# Shaping a minibinder against a MazF family regulator

The binder covers a surface of helices and loops where exposed hydrophobic side chains lie among positively charged ones. The target is a MazF family transcriptional regulator from Bacillales.

Target sequence: MTDKKQYVDSEIENLKSRLERELKKTDSTYQWKVKKIIDSIVEKCELDEKSKKHAGEKKSHHRKFHPVRPVRGEIYNVLLSPDNVGTELNNNHLCVIISNPKKNIYSEKVNVVPIEGDGRRIDPMNNIQLTNEDLEFGTITKDPSRIIGGDIMTIDKARIDRKVAKLSPEKLEEVMAMVTSQLGI

Starting binder: LDFLKLKDPEIEEKFKKRLEQLREEGGTTDEAIALIAGEDPDPDANIDVDPDDFSNDQIEEMMRYVPR

Here is the predicted structure of the unmutated complex.
Amino acid sequence: MTDKKQYVDSEIENLKSRLERELKKTDSTYQWKVKKIIDSIVEKCELDEKSKKHAGEKKSHHRKFHPVRPVRGEIYNVLLSPDNVGTELNNNHLCVIISNPKKNIYSEKVNVVPIEGDGRRIDPMNNIQLTNEDLEFGTITKDPSRIIGGDIMTIDKARIDRKVAKLSPEKLEEVMAMVTSQLGI
Amino acid sequence: LDFLKLKDPEIEEKFKKRLEQLREEGGTTDEAIALIAGEDPDPDANIDVDPDDFSNDQIEEMMRYVPR
């Protein structure tokens, strides 16, 4: 077994060589994608450390509840990764919190649905229009937007950034009805 | 607060009064969550609730009851 420090140093040099090879390819679209993935590595490490810090805060205060406790119907900016694949969401999105209160209070994770900016093109089977009139408080910049009720995601609470707004009770009820329909319940 | 039913009527009454106090004082959802979890930082308002006695529906109603 190699010395732990020497093993780590050789893996770093191997990684550098592999990354350099990818970055030197002449396809600029490919180079740009590789650069985006590399940039996201630091962000992911920071999010993972934030998740660990949340667990440490809970333990150090002897509390049952998580330090991040969103309320159903609140809209947050969510830090999604640019290295996701294909049609997966691969940039930051506004998302609506849809998980139940106990999950929101106690769990490391929540369930969300994303918001897309172009709310003029509504597929009523899968989209719900969102305007600033639908908000109990806060504002959205892209009015109208659309809530994608079928894109139900589970995220670690470390990905939750700033609170932007909260849906009115009526709009939240509409969103939850669509989520329920998408799950066949 | 008719949506709140707890096993111990004395604890139920104390909890309802505390929740009403939070609403009147402009309390936050974080303060309501602390109360629900039995972790109210106010030592005079420490109510011995069992967090597992609350249903998701009851918690949802409490989140609507307190102002932001």
């Amino acid at each position: 077994m190699t010395d732990k420090k020497q093993y780590v140093d050789s893996e770093i040099e191997n990684l550098k060589s592999r990354l350099e090879r990818e970055l030197k390819k002449t396809d600029s679209t490919y180079q740009w994608k590789v650069k985006k993935i590399i940039d996201s590595i630091v962000e992911k490490c920071e999010l993972d450390e934030k998740s660990k810090k949340h667990a440490g805060e809970k333990k150090s205060h002897h509390r049952k509840f998580h330090p991040v406790r969103p309320v159903r119907g609140e809209i947050y900016n969510v830090l999604l990764s640019p290295d996701n694949v294909g049609t997966e969401l691969n940039n930051n999105h506004l998302c609506v919190i849809i998980s139940n209160p106990k999950k929101n209070i106690y769990s490391e994770k929540v369930n969300v649905v994303p918001i897309e900016g172009d709310g003029r093109r509504i597929d009523p089977m899968n989209n719900i229009q969102l305007t600033n009139e639908d908000l109990e408080f806060g504002t959205i910049t892209k009015d109208p937007s659309r809530i994608i009720g079928g894109d139900i995601m589970t995220i670690d609470k470390a990905r939750i950034d700033r609170k932007v707004a909260k849906l009115s009770p009526e709009k939240l009820e509409e969103v939850m009805a669509m989520v329920t329909s998408q799950l066949g319940i | 607060l008719d949506f709140l039913k707890l096993k111990d009527p004395e604890i139920e009454e104390k909890f309802k009064k505390r929740l009403e106090q939070l609403r009147e004082e402009g309390g936050t959802t974080d303060e309501a969550i602390a109360l629900i979890a039995g972790e109210d930082p106010d030592p005079d308002a420490n109510i011995d609730v069992d967090p597992d006695d609350f249903s998701n529906d009851q918690i949802e109603e409490m989140m609507r009851y307190v102002p932001r």

Every structure and binding outcome here is computed, and none is measured. Each step mutates the parent, meaning the best design so far.

## Helix 2 and the Phe65 patch

Step 1. Binder Ala37, in helix 2, rests against target Phe65. What does alanine 37 to aspartate do to affinity?

Prediction: It reduces it sharply, leaving no reliable pose. A carboxylate pressed against an aromatic ring probably sheds water without gaining a charged partner.

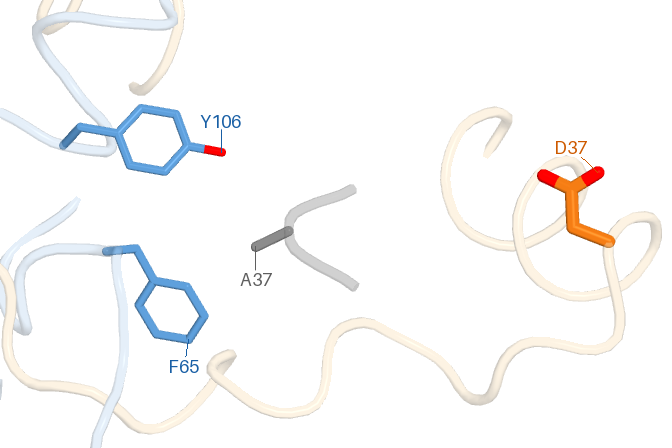
Alanine 37 to aspartate, overlaid on the parent's pose near Phe65 and Tyr106, with the old side chain gray, the new one orange and target residues blue. Here and below, any dashes link polar atoms that lie close in one sampled model; the text counts only contacts that most of the models share.

Step 2. Binder Ile33 touches target Phe65, Arg69 and Ile105, and Ala34 grazes Phe65. Glu39 forms a salt bridge with target Arg63, while Asn56 contacts target Asn100, Pro101 and Lys102. What do isoleucine 33 to tyrosine, alanine 34 to proline, glutamate 39 to tryptophan and asparagine 56 to isoleucine do to the interaction?

Prediction: They loosen it greatly, and no convincing complex emerges. Proline may disrupt helix 2, and two polar contacts are sacrificed, but no single mutation can be blamed.

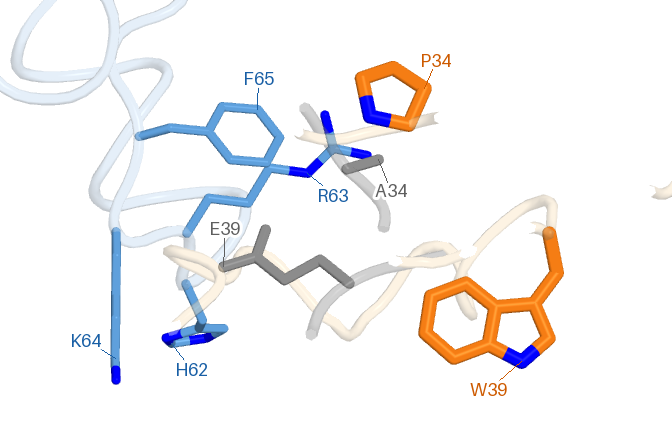
Glutamate 39 to tryptophan and alanine 34 to proline, overlaid on the parent's pose near target His62, Arg63, Lys64 and Phe65.

## Around Val71 and Pro101

Step 3. Binder Met63, in helix 3, lies against target Val71. Is it true that the methionine 63 to phenylalanine variant and its parent bind about equally?

Prediction: False; the variant binds better and becomes the parent. Phe63 still meets Val71, and its rigid ring may cover that hydrophobic spot more fully. The pose shifts, bringing binder Asp48, Val49 and Pro51 onto target Arg63. Binder Asp30 loses its salt bridge to target Arg69, and Ile33 leaves Phe65.

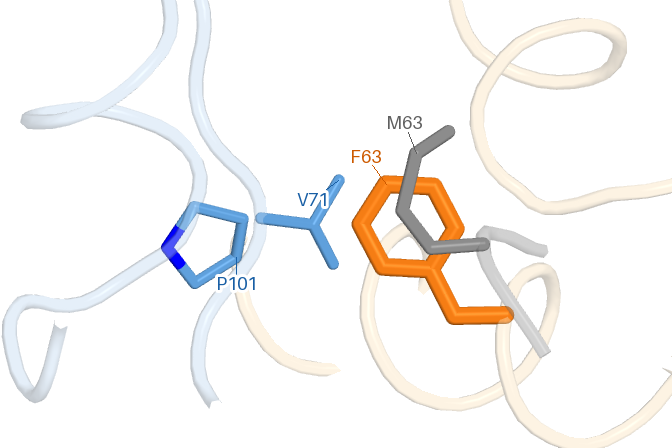
Methionine 63 to phenylalanine beside target Val71 and Pro101.

Step 4. Binder Ile36, in helix 2, contacts target Phe65, and loop residue Ser55 brushes target Lys102. Will isoleucine 36 to phenylalanine with serine 55 to tyrosine bind worse?

Prediction: Yes, far worse, with no trustworthy placement. Either new ring might crowd the interface or the binder's own fold.

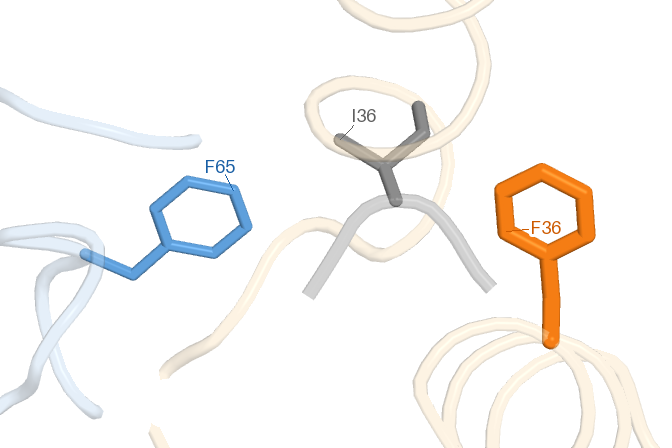
Isoleucine 36 to phenylalanine, overlaid on the parent's pose near target Phe65.

Step 5. Binder Thr29 sits against target Val71, and Ile59 against target Pro101 and Lys102. What happens to affinity with threonine 29 to leucine and isoleucine 59 to lysine?

Prediction: It falls steeply, and the docking becomes uncertain. Lysine would put positive charge into a hydrophobic contact beside Lys102, a plausible cause, though Leu29 may contribute.

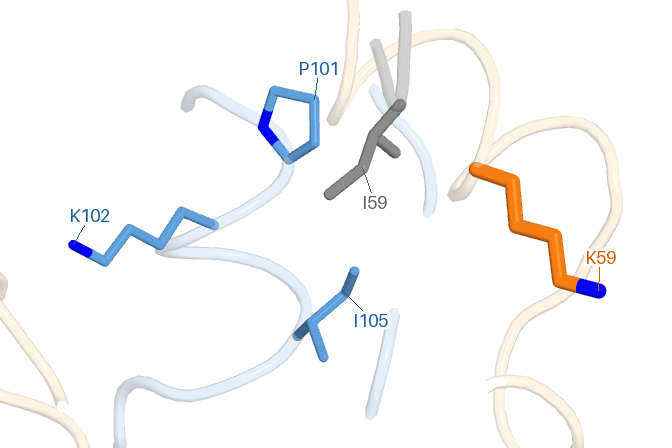
Isoleucine 59 to lysine near target Pro101, Lys102 and Ile105.

## The long loop and its neighbours

Step 6. Binder Pro51, in the loop between helices 2 and 3, touches target Arg63 and Phe65. Glu60, in helix 3, touches target Pro101. How do proline 51 to isoleucine and glutamate 60 to glutamine look for binding?

Prediction: Promising; binding improves, and both are kept. Ile51 nestles against target Phe65, Ile105 and Tyr106, while Gln60 stays on Pro101 and hydrogen-bonds to the backbone of target Arg72. Binder Thr29 and Asp52 gain hydrogen bonds to target Glu74 and Tyr106, respectively. Broader hydrophobic coverage and an amide suited to backbone bonding could each help.

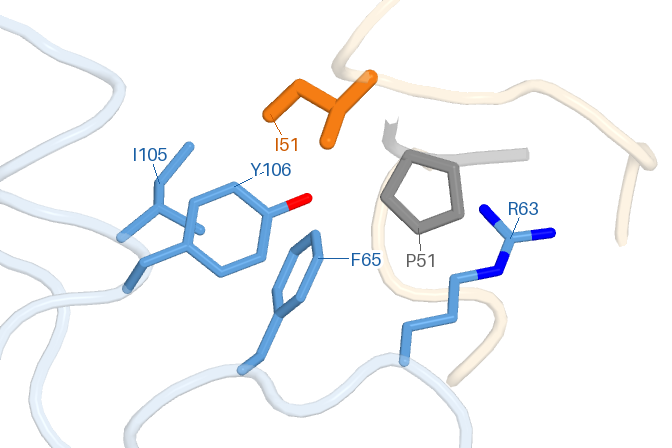
Proline 51 to isoleucine among target Arg63, Phe65, Ile105 and Tyr106.

Step 7. Binder Pro41, in the same loop, has no lasting contact with the target. What does proline 41 to glutamate do to affinity?

Prediction: It leaves it about the same, so the parent stays. Glu41 also stays clear of the target, probably too far away for its charge to matter. Elsewhere, gains such as the returning Asp30 salt bridge accompany lost hydrogen bonds.

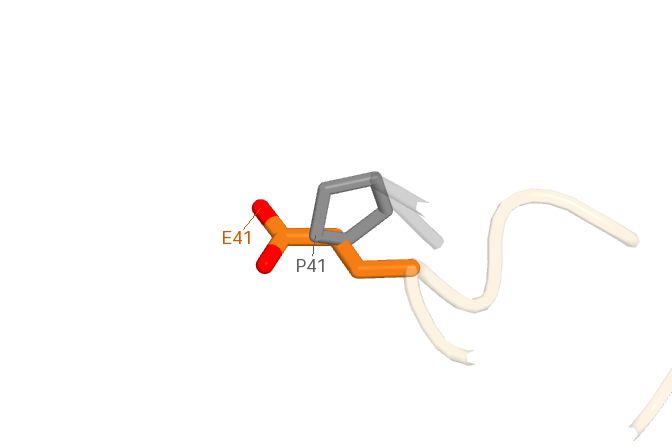
Proline 41 to glutamate, with the parent overlaid on the new pose and no target residue close enough to draw.

Step 8. Binder Asp48 forms a salt bridge with target Arg63, and Ile59 still covers target Pro101 and Lys102. What do aspartate 48 to glutamate and isoleucine 59 to valine do to the interaction?

Prediction: They loosen it severely, leaving the binder without a dependable position. Both mutations are conservative, but a longer acid might misplace its charge, and a shorter hydrophobic side chain might leave a gap.

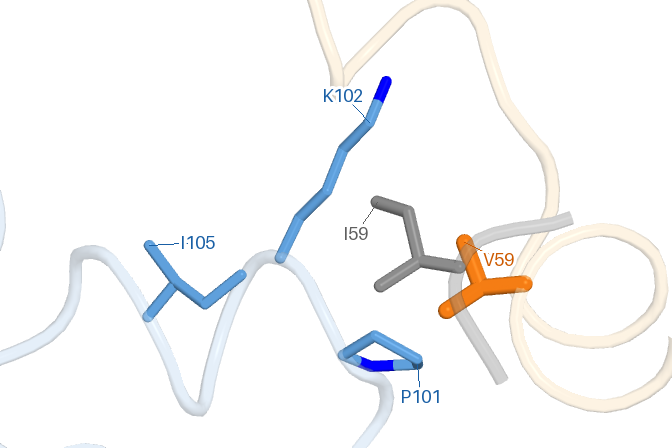
Isoleucine 59 to valine, overlaid on the parent's pose near target Pro101, Lys102 and Ile105.

## Helix 2 and the surrounding positions

Step 9. Binder Ala37 now touches target Phe65 and hydrogen-bonds through its backbone to target His62. Is it true that alanine 37 to aspartate binds about as well as this parent?

Prediction: False; it binds far worse, again without a credible pose. The same lone mutation has failed in two parents, suggesting that this spot suits a small, uncharged residue despite the basic residues nearby.

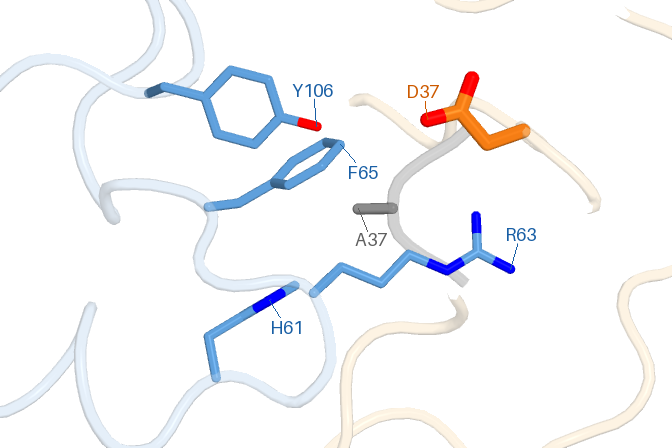
Alanine 37 to aspartate, overlaid on the parent's pose near target His61, Arg63, Phe65 and Tyr106.

Step 10. Binder Ile33 touches target Arg69, and Arg64 touches target Pro169. In the loop, Ala45 has no stable target contact and Ile47 skims target Arg63. Will isoleucine 33 to leucine, alanine 45 to valine, isoleucine 47 to leucine and arginine 64 to glutamine together bind worse?

Prediction: No, better, and all four carry forward. Leu33 reaches target Phe65, Arg69 and Ile105, and the Asp30 salt bridge returns. Val45 and Leu47 stay off the target, while Gln64 lightly touches target Lys166, Pro169 and Leu172. Leucine may fit the patch better, and dropping arginine may ease repulsion from a basic surface, but their effects cannot be separated.

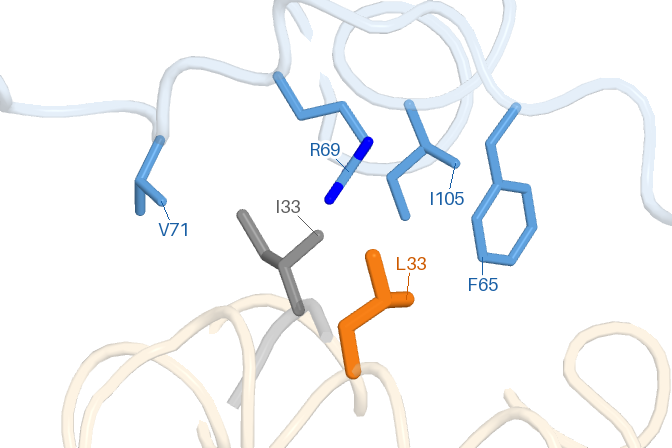
Isoleucine 33 to leucine among target Phe65, Arg69, Val71 and Ile105.

Step 11. Binder Thr29 contacts target Val71, Ile51 contacts Phe65, Gln60 bonds to the Arg72 backbone, and Phe63 touches Val71 and Ile105. What happens to affinity with threonine 29 to glutamate, isoleucine 51 to proline, glutamine 60 to glutamate and phenylalanine 63 to leucine?

Prediction: It drops heavily, and no clear binding mode remains. Two mutations undo step 6, while the others add charge and remove a ring beside Val71. The losses may accumulate.

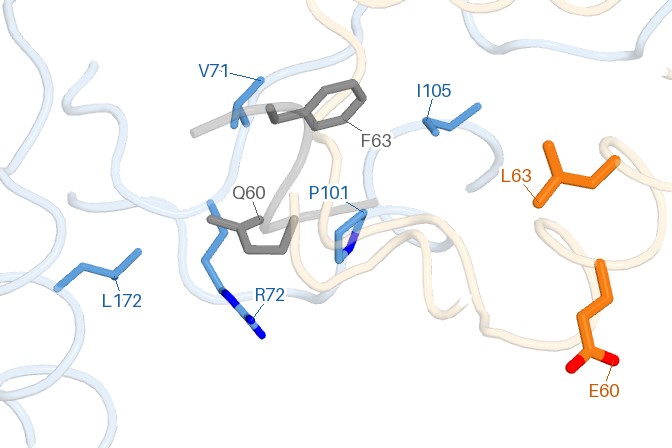
Glutamine 60 to glutamate and phenylalanine 63 to leucine, overlaid on the parent's pose near target Val71, Arg72, Pro101, Ile105 and Leu172.

Step 12. Neither binder Glu25, in helix 1, nor Ile36 holds a persistent target contact in this parent. How do glutamate 25 to asparagine and isoleucine 36 to methionine look for binding?

Prediction: Promising; binding improves, giving a new parent. Neither new residue settles against the target, so the contacts do not explain the gain.

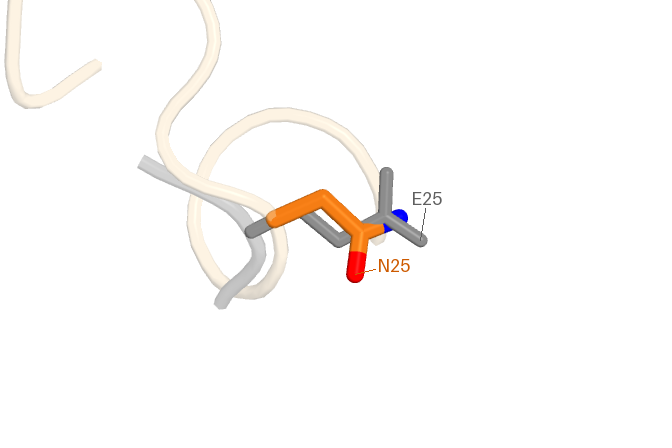
Glutamate 25 to asparagine, with no target residue close enough to draw.

## Helix 3 and its partners

Step 13. Binder Phe54 bonds through its backbone to target Lys102, and Asn56 hydrogen-bonds to target Asn100 and the Lys102 backbone. Ile59 lies on Pro101 and Lys102, and Pro67 grazes target Phe137. What do phenylalanine 54 to isoleucine, asparagine 56 to serine, isoleucine 59 to methionine and proline 67 to leucine do to affinity?

Prediction: They reduce it greatly, and the pose becomes unreliable. Serine may be too short to make both of asparagine's bonds, though any of the four could be responsible.

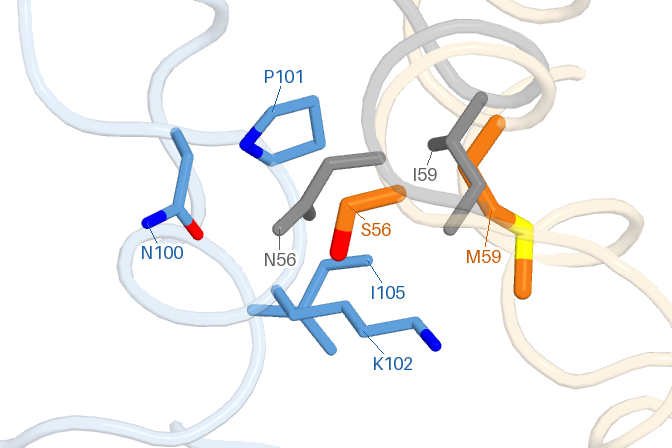
Asparagine 56 to serine and isoleucine 59 to methionine, overlaid on the parent's pose near target Asn100, Pro101, Lys102 and Ile105.

Step 14. Binder Asp30 pairs with target Arg69. Phe63 rests on target Val71 and bonds through its backbone to target Lys166. What do aspartate 30 to asparagine and phenylalanine 63 to threonine do to the interaction?

Prediction: They loosen it drastically, with no well-defined complex. Earlier parents docked without that salt bridge, so losing the large hydrophobic side chain may matter more.

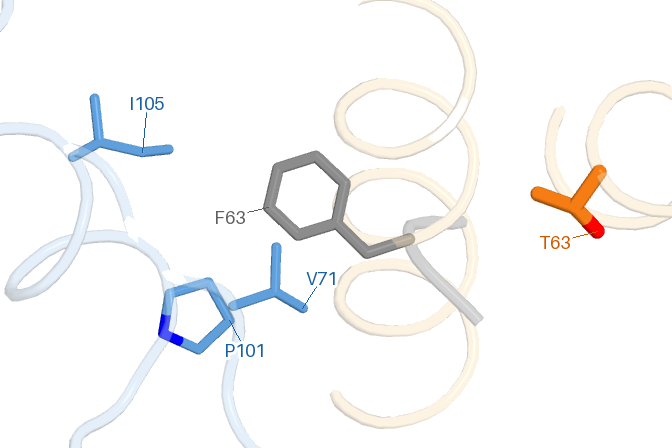
Phenylalanine 63 to threonine, overlaid on the parent's pose near target Val71, Pro101 and Ile105.

Step 15. Binder Ala37 now contacts target Arg63, and Asn56 retains its bonds to target Asn100 and Lys102. Is it true that alanine 37 to tryptophan with asparagine 56 to phenylalanine binds about as well as the parent?

Prediction: False; the variant binds far worse and finds no secure position. Both rings probably crowd close contacts, and phenylalanine cannot supply asparagine's side-chain hydrogen bonds.

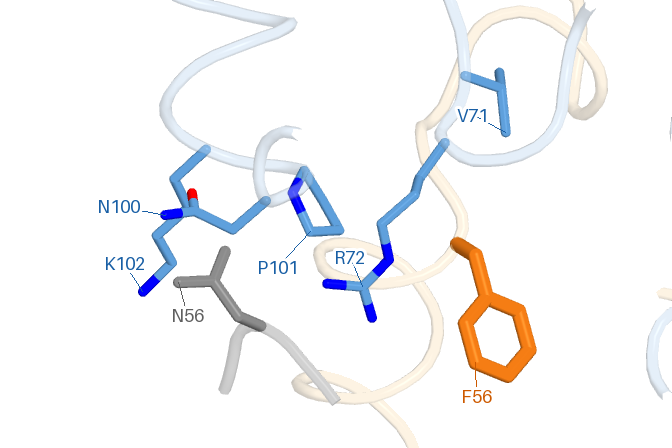
Asparagine 56 to phenylalanine, overlaid on the parent's pose near target Val71, Arg72, Asn100, Pro101 and Lys102.

## What the target wants

The best design comes from step 12 and also carries the mutations of steps 3, 6 and 10. It is predicted to bind far better than the start, with a confidently modelled interface.

Final binder: LDFLKLKDPEIEEKFKKRLEQLRENGGTTDEALALMAGEDPDPDVNLDVDIDDFSNDQIQEMFQYVPR

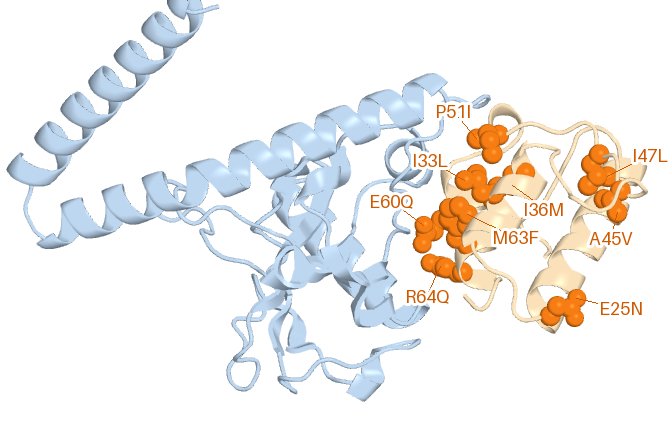
The final complex, with the target pale blue, the binder pale orange and side chains that differ from the start as orange spheres.

The predictions favor hydrophobic side chains at the center: binder Leu33 and Ile51 around target Phe65, Ile59 on Pro101 and Lys102, and Phe63 beside Thr29 on Val71. Only Phe63 shows its benefit as a lone mutation.

Around these, they favor amides at binder positions 56 and 60, bonding to the backbones of target Lys102 and Arg72. Acids meet the target's arginines, with Asp30 on Arg69, and Glu39 and Asp50 on Arg63.

The clearest thing to avoid is aspartate at binder position 37, where alanine fits. Replacing Asn56 or Ile59, or shrinking Phe63, also looks risky, although those predicted losses all come from combined mutations.